The surface this nanobody covered on its target, a DUF4160 domain-containing protein, was a helical face mixing charged and hydrophobic side chains, together with a neighbouring strand. All structures and changes in binding described here were computed, not measured.

Target sequence: MPTIRGFEKKKGFRFFFTSHDRGEEPHIHAEGSGGIMKVLLKDLSVEYSRGLTYSEERKILEIVERNRGFFIEEWRKFFKEK

Starting nanobody: QVQLVESGGGLVQAGGSLRLSCTASGYGYIPVTMAWYRQAPGKERELVAAIRISKITNYADSVKGRFTISRDNTKNTVSLQMDSLKPEDTAVYYCNARTHYKKRGEEPDFWGQGTQVTVSS

Numbering runs sequentially along each chain, with no antibody scheme. At the start, the binder's CDR1 lay against target Tyr54, Glu57, Arg58 and Leu61, CDR2 continued along the helix to Glu65 and Arg66, and CDR3 followed the strand from Ser45 to Glu47. Each variant was built on and compared with the best design so far, the incumbent. Changes always refer to the binder.

Per the model, Ile53Met + His100Phe probably impaired recognition of the target. Ile53 in CDR2 had rested against target Arg58, Leu61, Glu62 and Glu65, while His100 in CDR3 made a backbone hydrogen bond with target Val46. The variant could not be placed reliably, and either change might have been responsible.

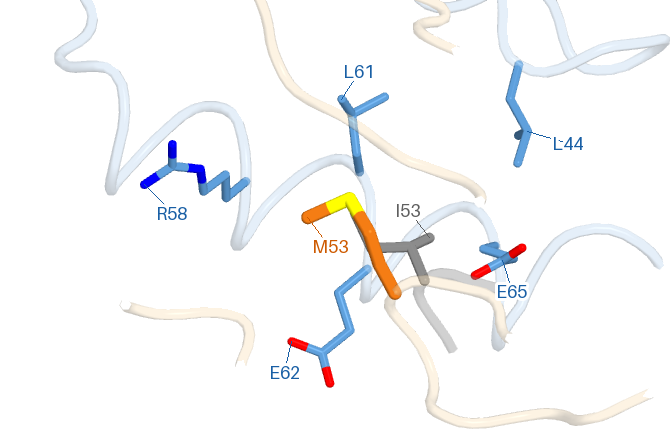
Ile53Met near target Leu44, Arg58, Leu61, Glu62 and Glu65, with the old side chain gray, the new one orange and target residues blue. In every panel, a dashed line is a polar contact in that particular model; only those that persist from model to model count as bonds in the text.

Following Ile53Pro, the complex showed severely impaired predicted binding. No dependable binding mode emerged. Proline restricts the backbone, lacks an amide hydrogen and has less reach than isoleucine, so it plausibly distorted the loop where it met the target helix.

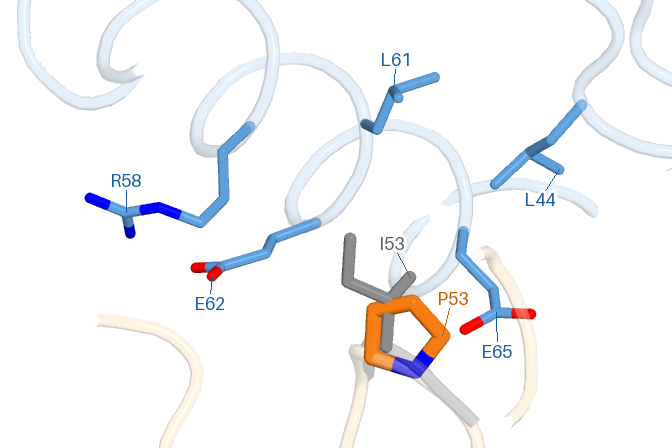
Ile53Pro overlaid on the earlier design's pose, near target Leu44, Arg58, Leu61, Glu62 and Glu65.

When the binder took on Tyr27Leu in CDR1, its engagement with the target was likely impaired. Tyr27 had no persistent target contact, yet the variant's placement became uncertain. The contacts did not explain this.

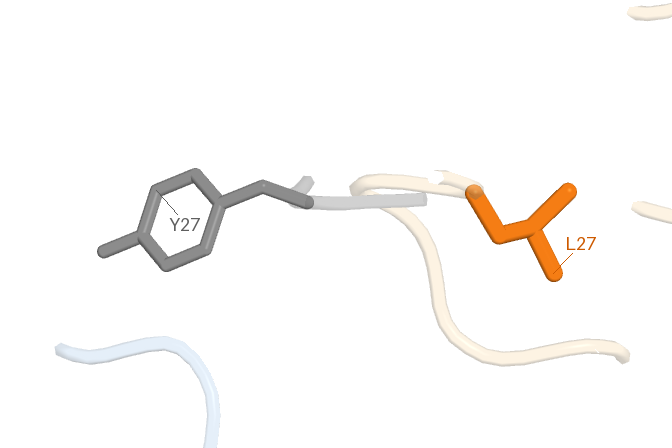
Tyr27Leu overlaid on the earlier design's pose, with no target residue close enough to draw.

The model suggested that Gly28Thr left recognition about intact. Neither residue held a steady contact from this CDR1 position. The backbone hydrogen bond from binder Tyr29 to target Tyr54 disappeared at no evident cost, and the starting design remained the incumbent.

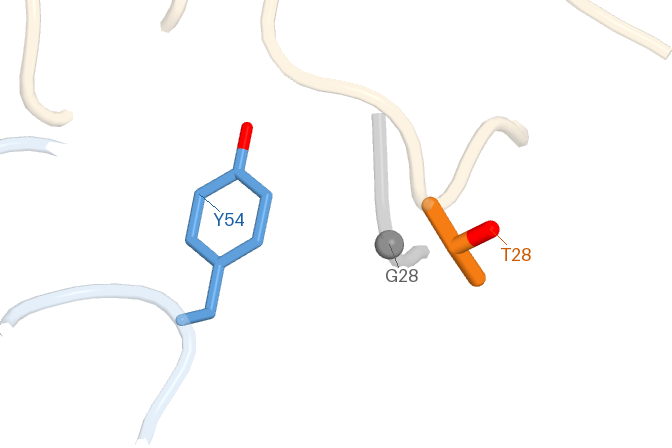
Gly28Thr beside target Tyr54.

After Gly28Tyr + Val32Ile, predicted binding was essentially unchanged. Tyr28 found no lasting partner. Val32, also in CDR1, had only grazed target Leu44 and Glu65, whereas the longer isoleucine settled against Leu44 and Leu61. That hydrophobic match brought the pair no net gain, and neither change was kept.

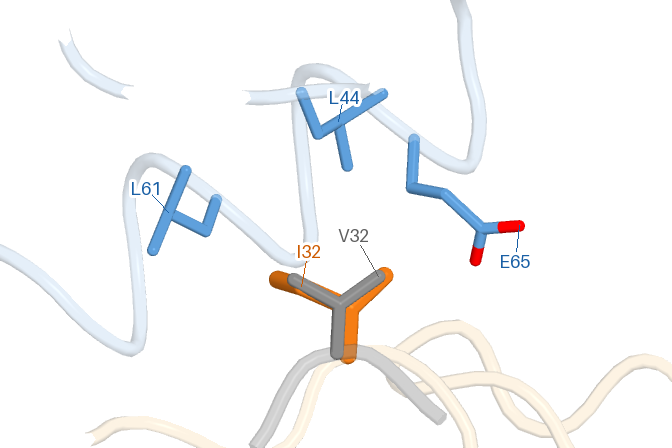
Val32Ile near target Leu44, Leu61 and Glu65.

With Tyr29Ser + His100Asn, engagement was expected to be greatly enhanced. Ser29 merely brushed target Tyr54, giving up the tyrosine's backbone hydrogen bond. Asn100 kept the backbone bond with target Val46 and added contact with Ser45.

Elsewhere, binder Ile53 and Asn73 lost backbone bonds to target Glu65 and Arg58, respectively, and binder Lys102 left Ser45. Smaller side chains may have let the loops seat better, though the contacts hardly accounted for so large a gain. Both changes entered the new incumbent, with the credit undivided.

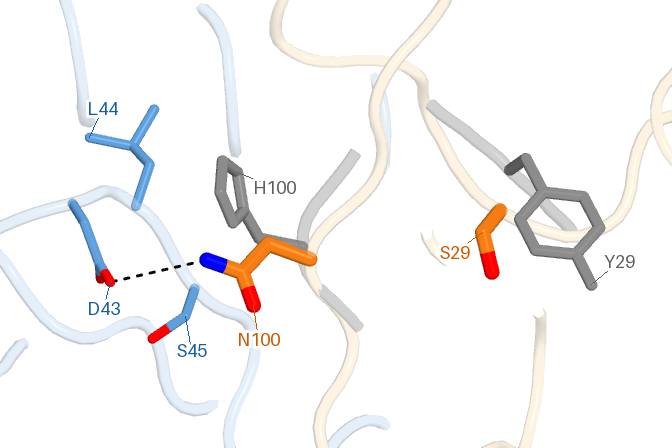
His100Asn, made together with Tyr29Ser, near target Asp43, Leu44 and Ser45.

According to the model, Arg52Tyr + Asn100Phe probably impaired recognition badly. Arg52 in CDR2 had formed a salt bridge with target Glu65, which neutral tyrosine cannot reproduce, and phenylalanine put a bulky ring where Asn100 met the target strand. Either could explain why no convincing complex was found.

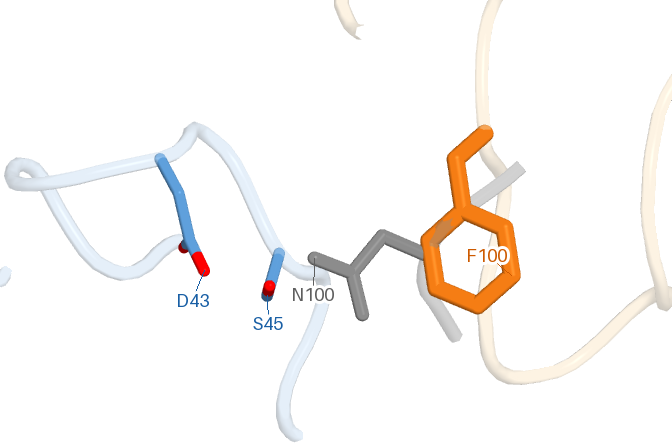
Asn100Phe near target Asp43 and Ser45.

Following Arg104His in CDR3, the modelled complex showed much weaker binding. In the incumbent, Arg104 formed a salt bridge with target Glu57, but the shorter, mostly uncharged histidine made no steady contact. Binder Asn100 also lost its contact with target Ser45, and Lys102 its backbone bond with target Val46, while Ser29 gained one to target Tyr54. The salt bridge thus seemed to help hold CDR3 along the strand.

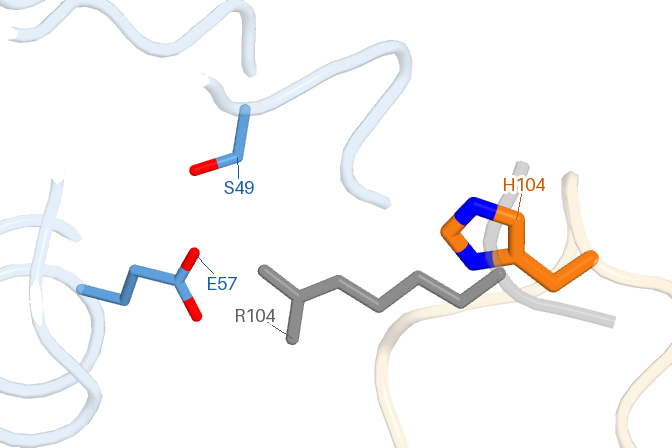
Arg104His near target Ser49 and Glu57.

Once the binder carried Ser29Trp + Tyr101Phe, its engagement was likely to be far poorer. Tyr101 in CDR3 had lain against target Met37 and Val46 and hydrogen-bonded to Glu57. Phenylalanine lacks the hydroxyl suited to that bond, and tryptophan added considerable bulk near target Tyr54. With the variant's position unresolved, the two effects could not be separated.

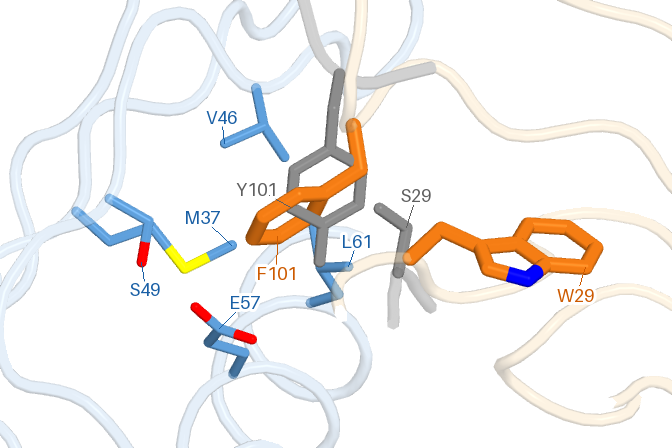
Tyr101Phe, made together with Ser29Trp, near target Met37, Val46, Ser49, Glu57 and Leu61.

Per the model, Gly28Thr + Ile30Val probably enhanced recognition. Thr28, like the glycine, only skimmed target Tyr54 and Glu57, and Val30 retained the isoleucine's contacts with target Tyr54, Glu57, Arg58 and Leu61. The benefit may have come from a subtler fit or a stiffer CDR1. Gly28Thr had been neutral alone, but on a different background, so valine could not take sole credit. This pair became the incumbent.

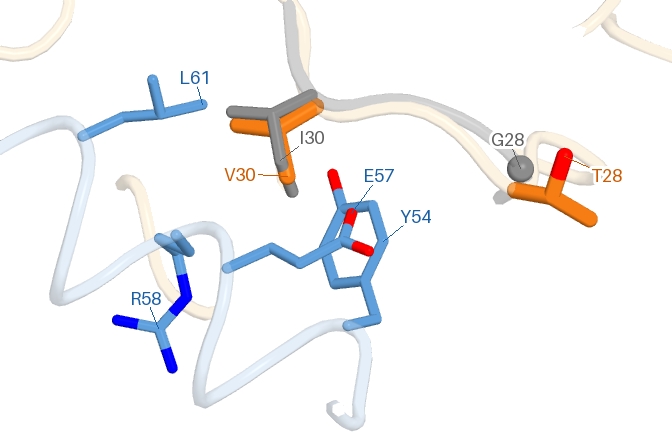
Ile30Val, made together with Gly28Thr, near target Tyr54, Glu57, Arg58 and Leu61.

After Ser29Val + Ser54His, predicted binding fell sharply. Binder Ser54 in CDR2 had gripped target Glu65 with both backbone and side-chain hydrogen bonds. A histidine ring may not have fitted that short-range arrangement, although valine also replaced the lightly engaged Ser29, and the model offered no trustworthy placement.

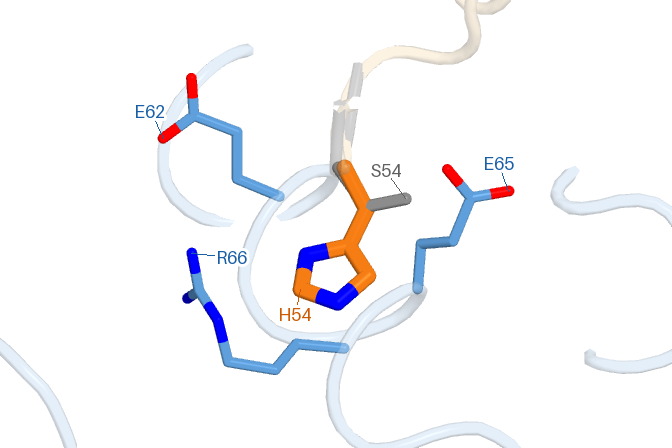
Ser54His near target Glu62, Glu65 and Arg66.

When Tyr27Leu was made on this incumbent, engagement was likely enhanced. By now Tyr27 both touched and hydrogen-bonded to target Tyr54. Leucine kept only the nonpolar contact, which apparently suited that aromatic ring well enough, and it was carried forward. The same change had hurt when position 27 had no steady partner, so its value seemed to depend on the surrounding design.

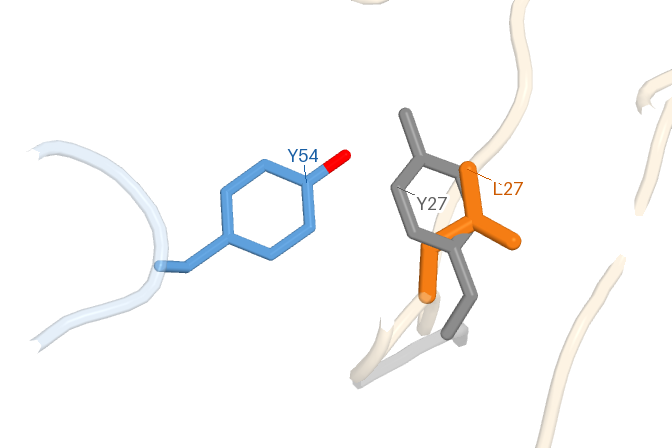
Tyr27Leu beside target Tyr54.

The model indicated that Leu27Ile + Ser54Asp probably impaired recognition severely. It could not settle on a bound arrangement. Aspartate replaced a hydrogen-bond donor with a negative charge next to target Glu65, making repulsion a reasonable suspect, though isoleucine's branching could also have disturbed the contact with target Tyr54.

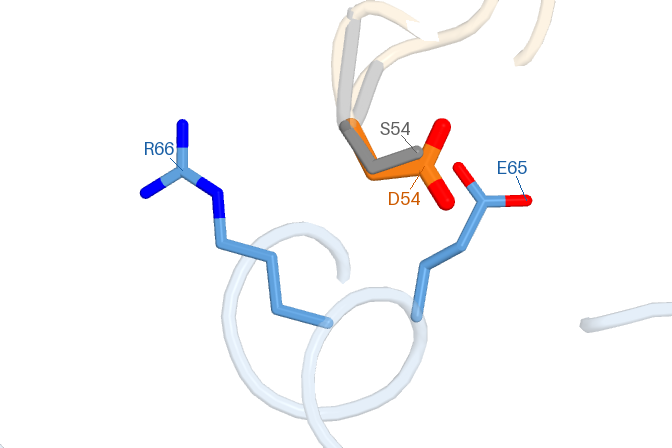
Ser54Asp overlaid on the earlier design's pose, near target Glu65 and Arg66.

Following Leu27Arg + Lys102Gln, the complex showed impaired predicted binding. Arg27 still leaned on target Tyr54, now joined by framework Asn76. Gln102 preserved the lysine's backbone bond with target Val46 and its contact with Glu47. Since those contacts survived, the cost may have come from removing a positive charge beside Glu47 or adding one against Tyr54.

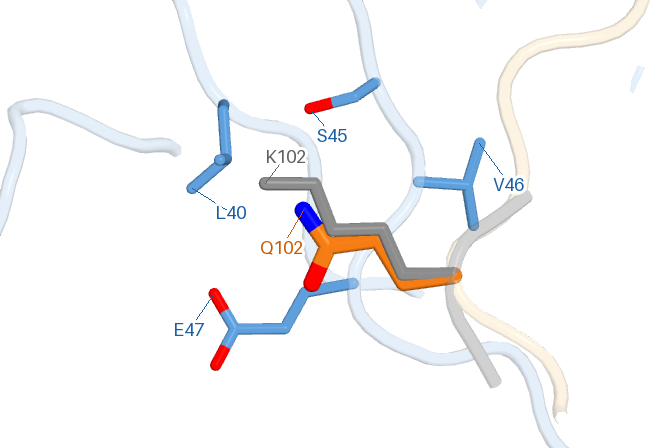
Lys102Gln near target Leu40, Ser45, Val46 and Glu47.

With Ser29Ile + Ser54Trp, the binder's engagement was expected to be greatly impaired. Two small polar residues, one near target Tyr54 and the other bonded to Glu65, became large and hydrophobic. Crowding or lost hydrogen bonding was plausible, but the structure was too uncertain to tell.

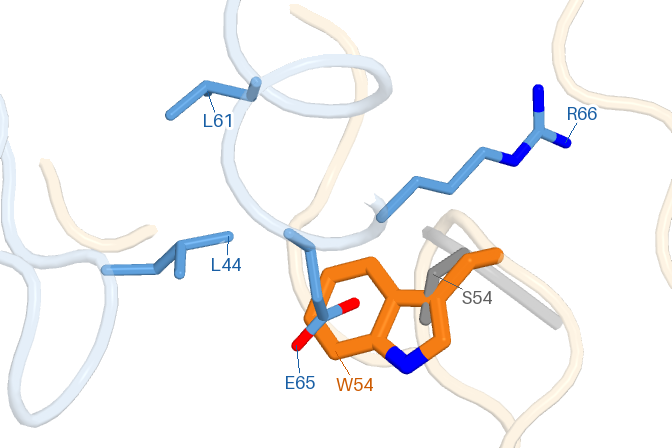
Ser54Trp overlaid on the earlier design's pose, near target Leu44, Leu61, Glu65 and Arg66.

In the model, Ser29Phe probably impaired recognition. Phenylalanine made no more than the serine's glancing contact with target Tyr54. This single change suggested that a hydrophobic ring had nothing useful to bury against here, and that a small polar residue suited the loop better.

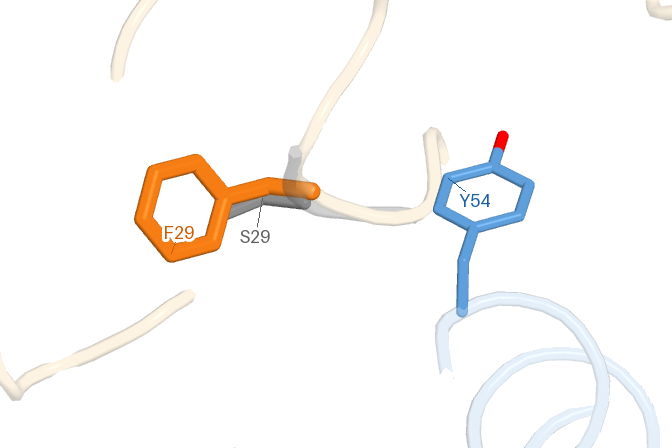
Ser29Phe beside target Tyr54.

After Ile53Val + Ser54Thr, computed binding was much worse. Thr54 retained both hydrogen bonds to target Glu65 and also reached Glu62. Val53, however, touched only Glu62, giving up target Arg58, Leu61 and Glu65. Binder Leu27 also lost contact with target Tyr54, while Asn76 gained it. Thinner packing at position 53 looked the likelier cause, though neither change was tested alone.

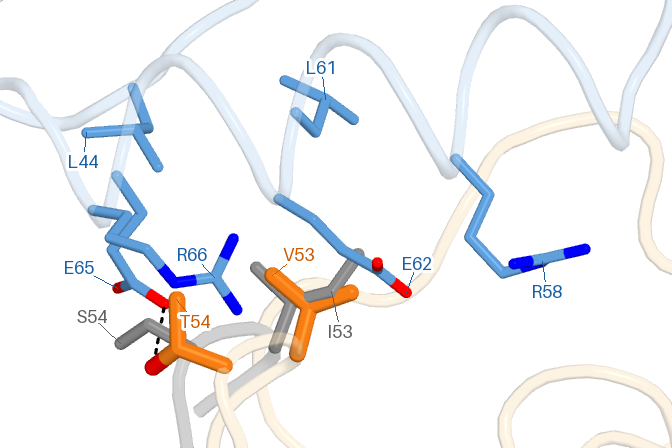
Ile53Val + Ser54Thr near target Leu44, Arg58, Leu61, Glu62, Glu65 and Arg66.

When the binder took on Ser29Tyr + Val32Ala, its engagement was likely far weaker. Tyr29 scarcely reached target Tyr54, and alanine was too short to keep the contact Val32 now made with target Leu44. Binder Leu27 slipped off Tyr54, and Tyr101 no longer packed against target Glu57, suggesting a wider loosening.

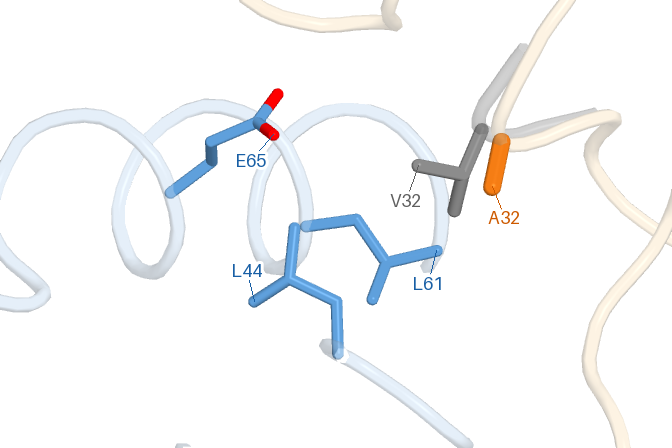
Val32Ala near target Leu44, Leu61 and Glu65.

The best design overall therefore carried Tyr27Leu + Gly28Thr + Tyr29Ser + Ile30Val + His100Asn. It had a confidently modelled interface and was predicted to bind far better than the start.

Final nanobody: QVQLVESGGGLVQAGGSLRLSCTASGLTSVPVTMAWYRQAPGKERELVAAIRISKITNYADSVKGRFTISRDNTKNTVSLQMDSLKPEDTAVYYCNARTNYKKRGEEPDFWGQGTQVTVSS

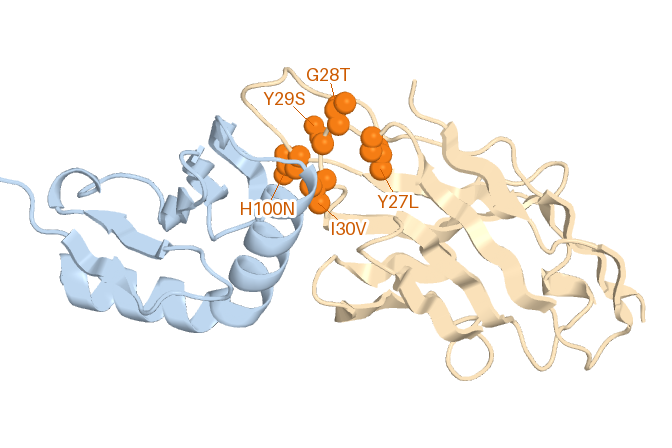
The whole final complex, with the target pale blue, the binder pale orange and side chains that differ from the start as orange spheres.

Taken together, the predictions favored medium-sized aliphatic side chains along the helical face: binder Leu27 against target Tyr54, Val30 and Ile53 around target Arg58 and Leu61, and Val32 against target Leu44. The target's glutamates were best met by positive charges and hydrogen-bond donors, with binder Arg52 and Ser54 at Glu65, and Tyr101 and Arg104 at Glu57. Along the strand, binder Asn100 and Lys102 made backbone bonds to target Val46, while framework Asn73 and Asn76 hydrogen-bonded to target Glu62 and Tyr54, respectively.

Single changes argued most directly against proline at binder position 53, histidine in place of Arg104 and a hydrophobic ring at 29. Paired changes, less conclusively, disfavored bulk or negative charge at 54, phenylalanine at 100 or 101, shorter side chains at 32 or 53, and loss of the positive charge at 52 or 102.